# Nanobody variants against a DUF5615 domain-containing protein

Target, a DUF5615 domain-containing protein: MIKFLADENIAFRVIETLREEKFNVLSIYEEKLSGLSDEKILRMAQRQKRIILTHDKDFGNLIHQPHQLHSGIILLRLKNQSPQNVINHLIPFLKKIKLDKIKNRLVVFQEGRIRII

Starting nanobody (VHH), numbered sequentially along the chain: DVQLVESGGGLVQPGGSLRLSCAASGFTDNTGTMGWFRQAPGKEREFIGTITLRNGFTWYAVSEKGRFTISRDNSKNTLYLQMNSLRPEDTAVYYCARRDYSNDKGDFNYWGQGTLVTVSS

The two are predicted to dock like this:
Amino acid sequence: MIKFLADENIAFRVIETLREEKFNVLSIYEEKLSGLSDEKILRMAQRQKRIILTHDKDFGNLIHQPHQLHSGIILLRLKNQSPQNVINHLIPFLKKIKLDKIKNRLVVFQEGRIRII
Amino acid sequence: DVQLVESGGGLVQPGGSLRLSCAASGFTDNTGTMGWFRQAPGKEREFIGTITLRNGFTWYAVSEKGRFTISRDNSKNTLYLQMNSLRPEDTAVYYCARRDYSNDKGDFNYWGQGTLVTVSS
């Protein structure tokens, strides 16, 4: 089962839709952890083997630091960031992809393309 | 008017069980999420868990260790919290809450007044 950590900027409708699709999603906002630094969030996600789900490009920048460990990041960079548009792109991708293709990777969603780095 | 009313609180001995109820009224649709929270004296309000109204999917706080179960009566708008193996640190005011999708953060926008649970020998 793919496990996620959603940062505080992920709309809750996205989180609940993922949970209804049987994904284990931890919400930073729900757990009252929004005060943690991005580095602490990254370490927590790595310890729990959770892929970070975020709109914040700064998480993508953190993984370029030397020796930075992570279990994967999905960075949502869609022009239309409405919850429904995020759901329409994310759910079909997750249903098709195998975990081994995205764990420990940076996945970037943009209009018309998905990049796995 | 929309309303959430908790009941079932009281005094219980350590190791005991208690079931809380939350009667919901005045809501016009069956969308969104209901949840349970608690606030112990001198502490911040703590998330326990949620249940979606559409299909009954439950989600529990990371700190929850499996002693509490959230359920809902299909016949009418009543939410339950079954609490087992109660400990003195479970002493708190327990709140029922509901959210709709009107804000993206998922804040609960309807709250009950709370019911007190005291766990003491």
């Amino acid at each position: 089962m793919i496990k996620f950590l959603a940062d505080e900027n992920i709309a809750f409708r996205v989180i609940e839709t993922l949970r209804e699709e049987k994904f284990n999603v931890l919400s930073i906002y729900e757990e009252k952890l929004s005060g943690l630094s991005d580095e602490k969030i990254l370490r927590m996600a790595q310890r729990q083997k959770r892929i970070i789900l975020t709109h914040d490009k700064d998480f993508g920048n953190l993984i370029h630091q030397p020796h930075q460990l992570h279990s994967g990041i999905i960075l949502l960079r869609l022009k239309n960031q409405s919850p429904q548009n995020v759901i329409n792109h994310l759910i079909p991708f997750l249903k098709k992809i195998k975990l081994d293709k995205i764990k420990n990777r940076l996945v970037v969603f943009q209009e018309g393309r998905i990049r796995i780095i | 008017d929309v309303q959430l009313v908790e009941s079932g609180g009281g005094l219980v001995q350590p190791g005991g069980s208690l079931r809380l109820s939350c009667a919901a009224s005045g809501f016009t649709d069956n969308t969104g999420t209901m949840g349970w929270f608690r606030q112990a004296p001198g502490k911040e309000r703590e998330f326990i868990g949620t249940i979606t109204l559409r299909n009954g999917f439950t989600w529990y706080a990371v700190s929850e260790k499996g002693r509490f179960t959230i359920s809902r009566d299909n016949s009418k708008n009543t939410l339950y919290l079954q609490m087992n193996s109660l400990r003195p640190e479970d002493t708190a005011v327990y709140y029922c809450a509901r959210r709709d999708y009107s804000n993206d953060k998922g804040d609960f926008n309807y709250w009950g007044q709370g019911t007190l649970v005291t766990v003491s020998s």

All structures and binding effects described here were predicted by computation, and none was measured.

## 1. Y101N

The CDR3 edit Y101N left predicted binding essentially unchanged. Neither the starting nanobody nor the variant could be placed reliably on the target, so contacts could not explain why a small amide did about as well as an aromatic ring. The starting design remained the parent sequence.

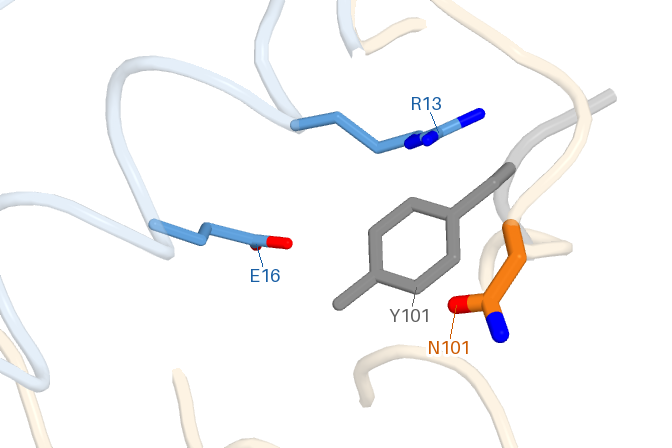
Binder edit Y101N near target R13 and E16, with the old side chain in gray, the new one in orange and target residues in blue. In every panel, a dashed line is a polar contact in that particular model; a bond that most other predictions lack is treated as absent in the text.

## 2. T52R+K105N

T52R+K105N was expected to hurt binding. The pair put a long, positively charged side chain into CDR2 and removed one from CDR3. The binding mode was uncertain both before and after, and the decline could not be assigned to either edit. Neither was kept.

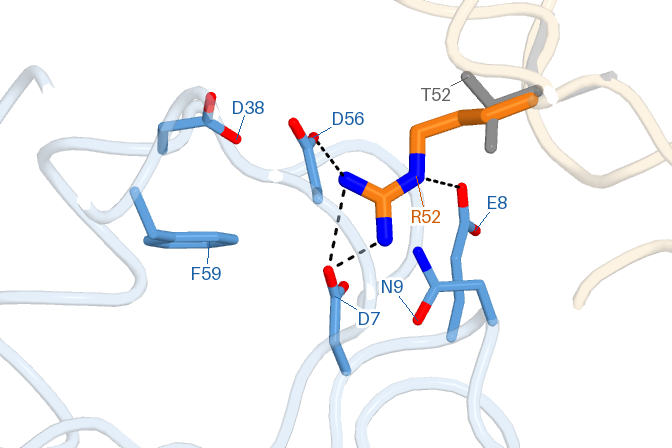
Binder edit T52R, with the old binder superimposed on the new pose, near target D7, E8, N9, D38, D56 and F59.

## 3. T50V+R99K

With T50V+R99K, predicted binding was reduced. A hydroxyl gave way to a methyl group in CDR2, while CDR3 kept its positive charge but exchanged a guanidinium group for an amine. No dependable interface was available to account for the result, and the parent sequence stood.

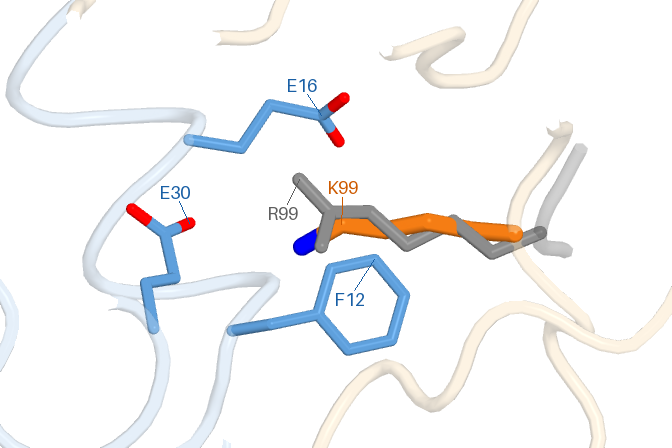
Binder edit R99K beside target F12, E16 and E30.

## 4. W59K+R99H

The combination W59K+R99H was predicted to be damaging and was dropped. It removed a large aromatic surface from CDR2 and replaced a CDR3 arginine with a shorter, mostly neutral histidine. Either change could have mattered, but the nanobody's position on the target remained unresolved.

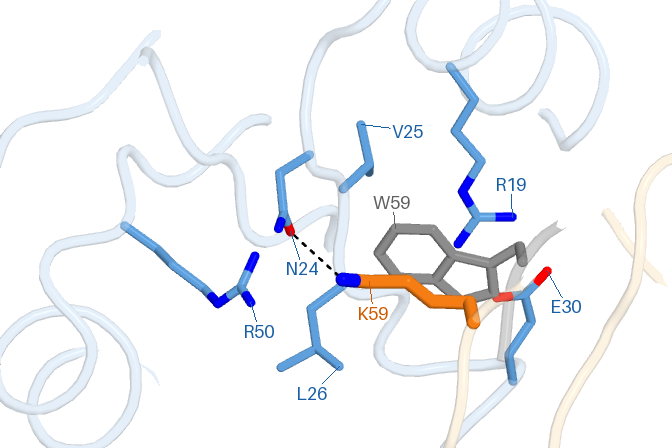
Binder edit W59K with target R19, N24, V25, L26, E30 and R50.

## 5. R99K

On its own, R99K reduced predicted binding and was not retained. This edit could therefore have accounted for the decline in step 3, although the effect of T50V stayed unknown. There were again no trustworthy contacts to compare. Because lysine preserved the charge, the result suggested that binder position 99 depended on arginine's reach or its hydrogen-bonding geometry.

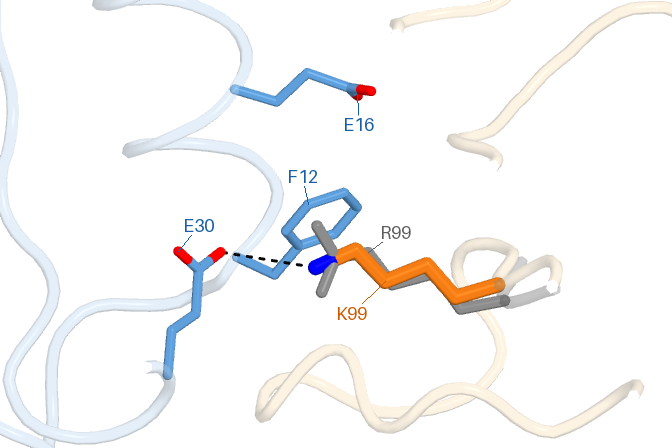
The single binder edit R99K, shown with target F12, E16 and E30.

## 6. K105G+G106D

K105G+G106D greatly improved predicted binding. Where the parent sequence had lacked a well-defined binding mode, this CDR3 variant adopted one. Binder D106 rested against target A11 and formed a hydrogen bond to the backbone of target F12, while binder G105 made no persistent contact.

Target F12 lay at the beginning of a helix, where exposed backbone amides often suit a short, negatively charged side chain. Moving the glycine by one position may also have helped the loop bend into place. The two contributions were not separated, and both edits entered the parent sequence.

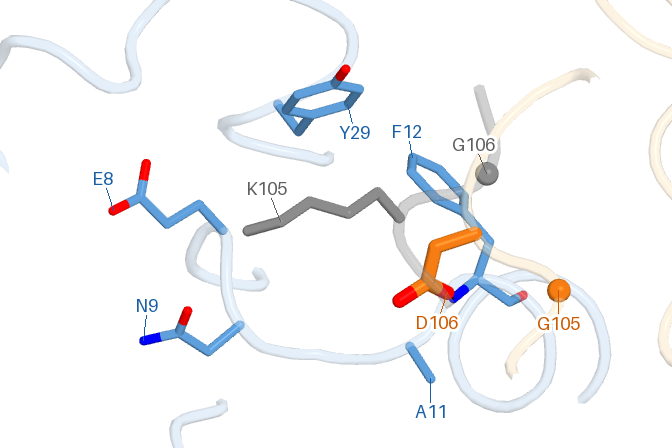
Binder edits K105G+G106D near target E8, N9, A11, F12 and Y29.

## 7. N55H

In CDR2, N55H was predicted to be severely damaging. Binder N55 had lain against target E20, and with histidine there the complex no longer had a reliable arrangement. The bulkier ring may have fitted poorly in a space suited to a small amide. The parent sequence kept N55.

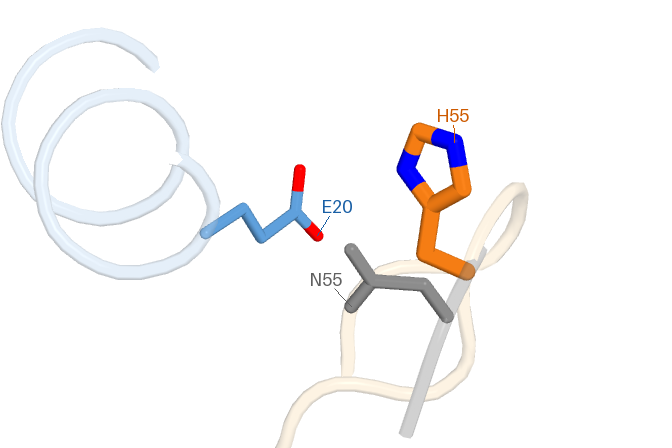
Binder edit N55H next to target E20.

## 8. N55E

N55E, at the same position, was expected to hurt binding badly and was discarded. The interface in which binder N55 met target E20 became uncertain. Repulsion between the carboxylates was a plausible cause. Since histidine had also fared poorly, however, the broader inference was that this site preferred a compact, neutral side chain.

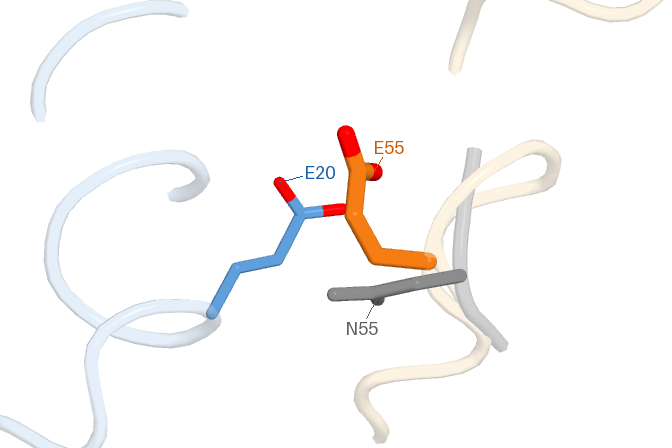
Binder edit N55E beside target E20, with the variant superimposed on the earlier design's pose.

## 9. F57S

The CDR2 edit F57S was predicted to be advantageous. Binder F57 had leaned on target R19 and E20. Serine kept the contact with target E20 and added a hydrogen bond to the backbone of target R19, while nearby binder R54 gained close contact with target E20.

A small polar residue probably suited this charged stretch of helix better than a phenyl ring, and may have let the loop settle closer. F57S was carried forward.

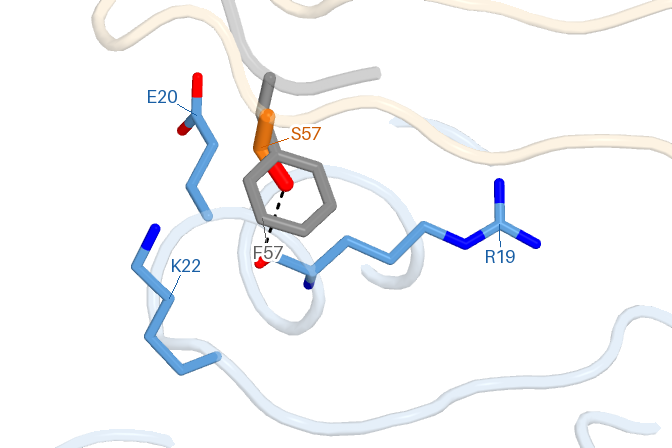
Binder edit F57S with target R19, E20 and K22.

## 10. T33N+S57F

Predicted binding fell sharply with T33N+S57F, and the pair was rejected. In the parent sequence, T33 in CDR1 had touched and hydrogen-bonded to target E16, and binder S57 had engaged target R19 and E20. The variant could not be positioned with confidence.

S57F undid the preceding gain, but phenylalanine had been compatible with a defined complex in step 6. The variant differed from that design only by T33N, which suggested that the larger asparagine was poorly accommodated beside target E16.

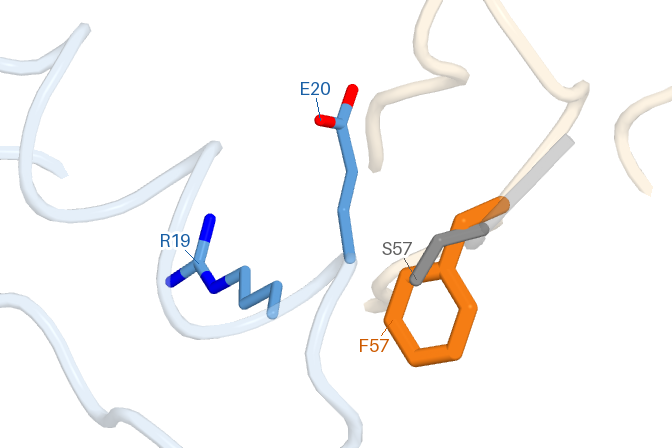
Binder edit S57F near target R19 and E20.

## 11. T33A+D107G

T33A+D107G was expected to help binding. Binder A33 only grazed target E16, giving up the hydrogen bond that threonine had made. In CDR3, D107 had made marginal contact with target Y29, and G107 had no lasting partner. Elsewhere, binder R99 gained close contact with target E16, and binder S57 lost its hydrogen bond to the target R19 backbone.

One reading, consistent with step 10, was that a smaller residue at binder position 33 left room for R99 to approach target E16. Glycine might instead have eased the CDR3 conformation or removed an unfavorable charge, so neither edit could take sole credit. Both joined the parent sequence.

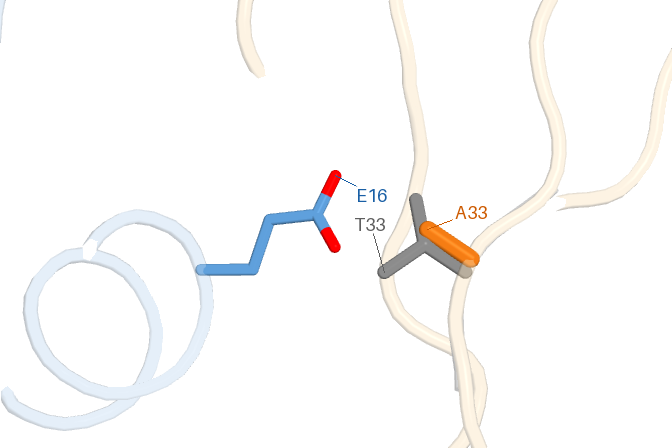
Binder edit T33A beside target E16.

## 12. F108E

The CDR3 edit F108E strongly reduced predicted binding. Neither side chain made sustained contact with the target, yet the interface shifted. Binder E44 lost its salt bridge to target K32, binder R45 lost its backbone hydrogen bond to the same lysine, and binder S57 parted from target E20. Binder F47 gained packing and a backbone hydrogen bond with target L33, and binder V62 met target M44.

The effect was therefore probably indirect. Phenylalanine may have braced CDR3 against the body of the nanobody, a role poorly served by a charged residue. F108 was retained.

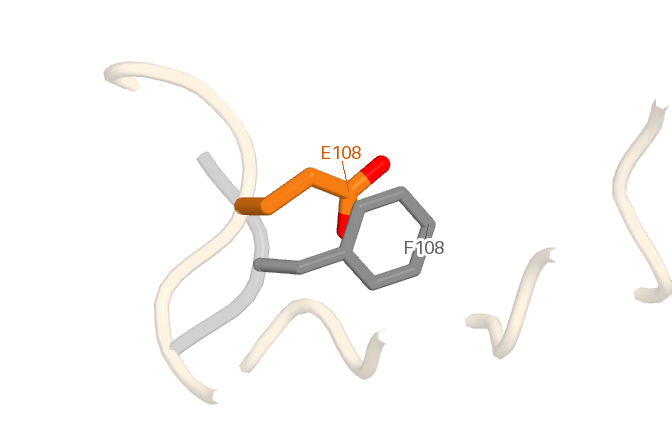
Binder edit F108E, with no target residue near enough to be drawn.

## 13. T52S+D106E

T52S+D106E was predicted to be highly damaging. Binder T52 in CDR2 had sat against target E16 and E20 and hydrogen-bonded to the latter. Binder D106 had contacted target A11 and F12 and bonded to the F12 backbone. After the edits, no convincing binding mode remained.

Both changes were chemically conservative, so precise shape seemed to matter at one site or both. Serine lacked threonine's methyl group, and glutamate carried its carboxylate one carbon farther out. Neither edit was adopted.

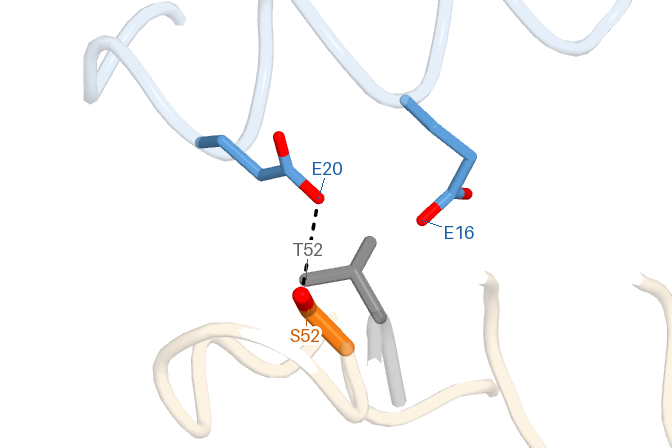
Binder edit T52S with target E16 and E20.

## 14. T52K

T52K caused a large drop in predicted binding and was set aside. The snug fit of binder T52 against target E16 and E20 gave way to an ill-defined complex. Although lysine complemented those glutamates in charge, it was probably too long for the space. A need for threonine's particular shape would also fit steps 2 and 13, though each included a second edit.

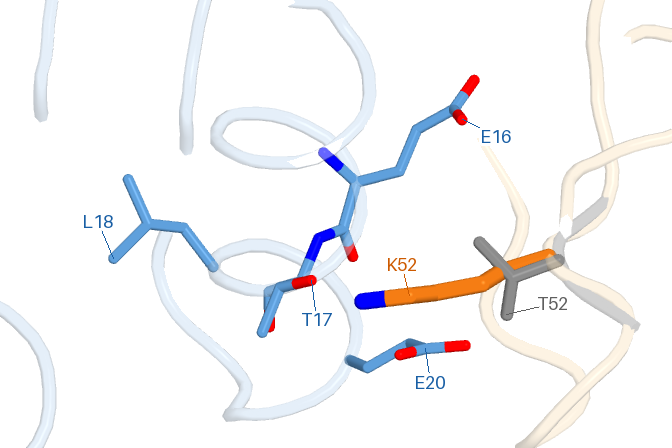
Binder edit T52K near target E16, T17, L18 and E20, with the variant overlaid on the earlier design's pose.

## 15. R54E

The CDR2 charge reversal R54E was expected to hurt binding severely. Binder R54 had rested on target E20 and formed salt bridges with target E20 and E21, whereas the variant had no reliable placement. Glutamate most likely turned attraction to this acidic patch into repulsion. The parent sequence was left as it was.

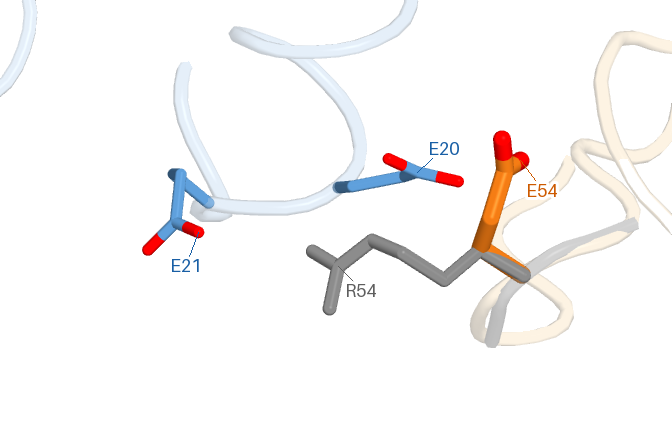
Binder edit R54E beside target E20 and E21, with the variant overlaid on the earlier design's pose.

## 16. W59N+D106Y

With W59N+D106Y, predicted binding was greatly reduced. Binder W59 in CDR2 had spanned target R19, N24, V25 and L26. Asparagine kept only R19 among these and added a hydrogen bond to target E30. In CDR3, Y106 exchanged aspartate's contacts with target A11 and F12 for packing against target N9 and I10 and a hydrogen bond to the N9 backbone. Binder S57 also regained its bond to the target R19 backbone.

The new hydrogen bonds apparently did not make up for losing the broad tryptophan surface, the aspartate at the helix end, or both. The edits were not carried forward.

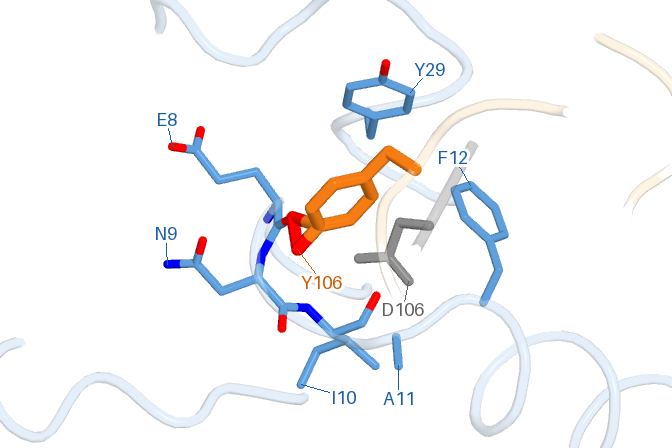
Binder edit D106Y with target E8, N9, I10, A11, F12 and Y29.

## Final design and target preferences

The best design in the series came from step 11. It carried T33A+F57S+K105G+G106D+D107G, had a confidently modelled interface, and was predicted to bind far better than the starting nanobody.

Final sequence: DVQLVESGGGLVQPGGSLRLSCAASGFTDNTGAMGWFRQAPGKEREFIGTITLRNGSTWYAVSEKGRFTISRDNSKNTLYLQMNSLRPEDTAVYYCARRDYSNDGDGFNYWGQGTLVTVSS

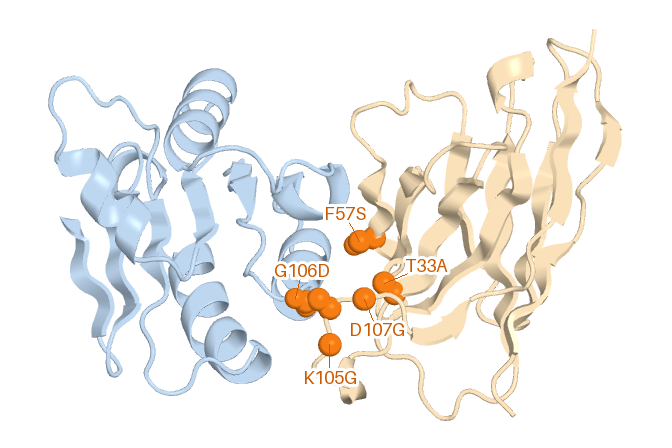
The whole final complex, with the target in pale blue, the binder in pale orange and side chains that differ from the start as orange spheres.

The predictions favored a binder that matched the acidic face of the target helix bearing E16, E20 and E21. Binder R54 formed salt bridges with target E20 and E21, and binder R99 paired with target E16 while lying against target F12. Compact polar residues filled in around target E20, namely binder T52, N55 and S57. Binder D106, preceded by glycine, met the backbone at the start of that helix. Binder Y101 contacted target R13 and hydrogen-bonded to target E16, but its importance remained uncertain because it was varied only before a defined interface emerged.

Beside the helix, the large aromatic ring of binder W59 covered the target strand from N24 to L26. The framework also contributed, through positions that were never varied: binder E44 and R45 held target K32, binder F47 met target E30, and binder V62 engaged target E31.

Overall, the predictions favored arginine at binder positions 54 and 99, threonine at 52, asparagine at 55, a small polar residue at 57 and phenylalanine at 108, away from the target. Evidence from paired edits also supported alanine at 33, tryptophan at 59 and aspartate at 106 flanked by glycines. They disfavored acidic side chains at binder positions 54, 55 and 108, and added bulk at 33, 52, 55 and 57, even where the new charge looked complementary.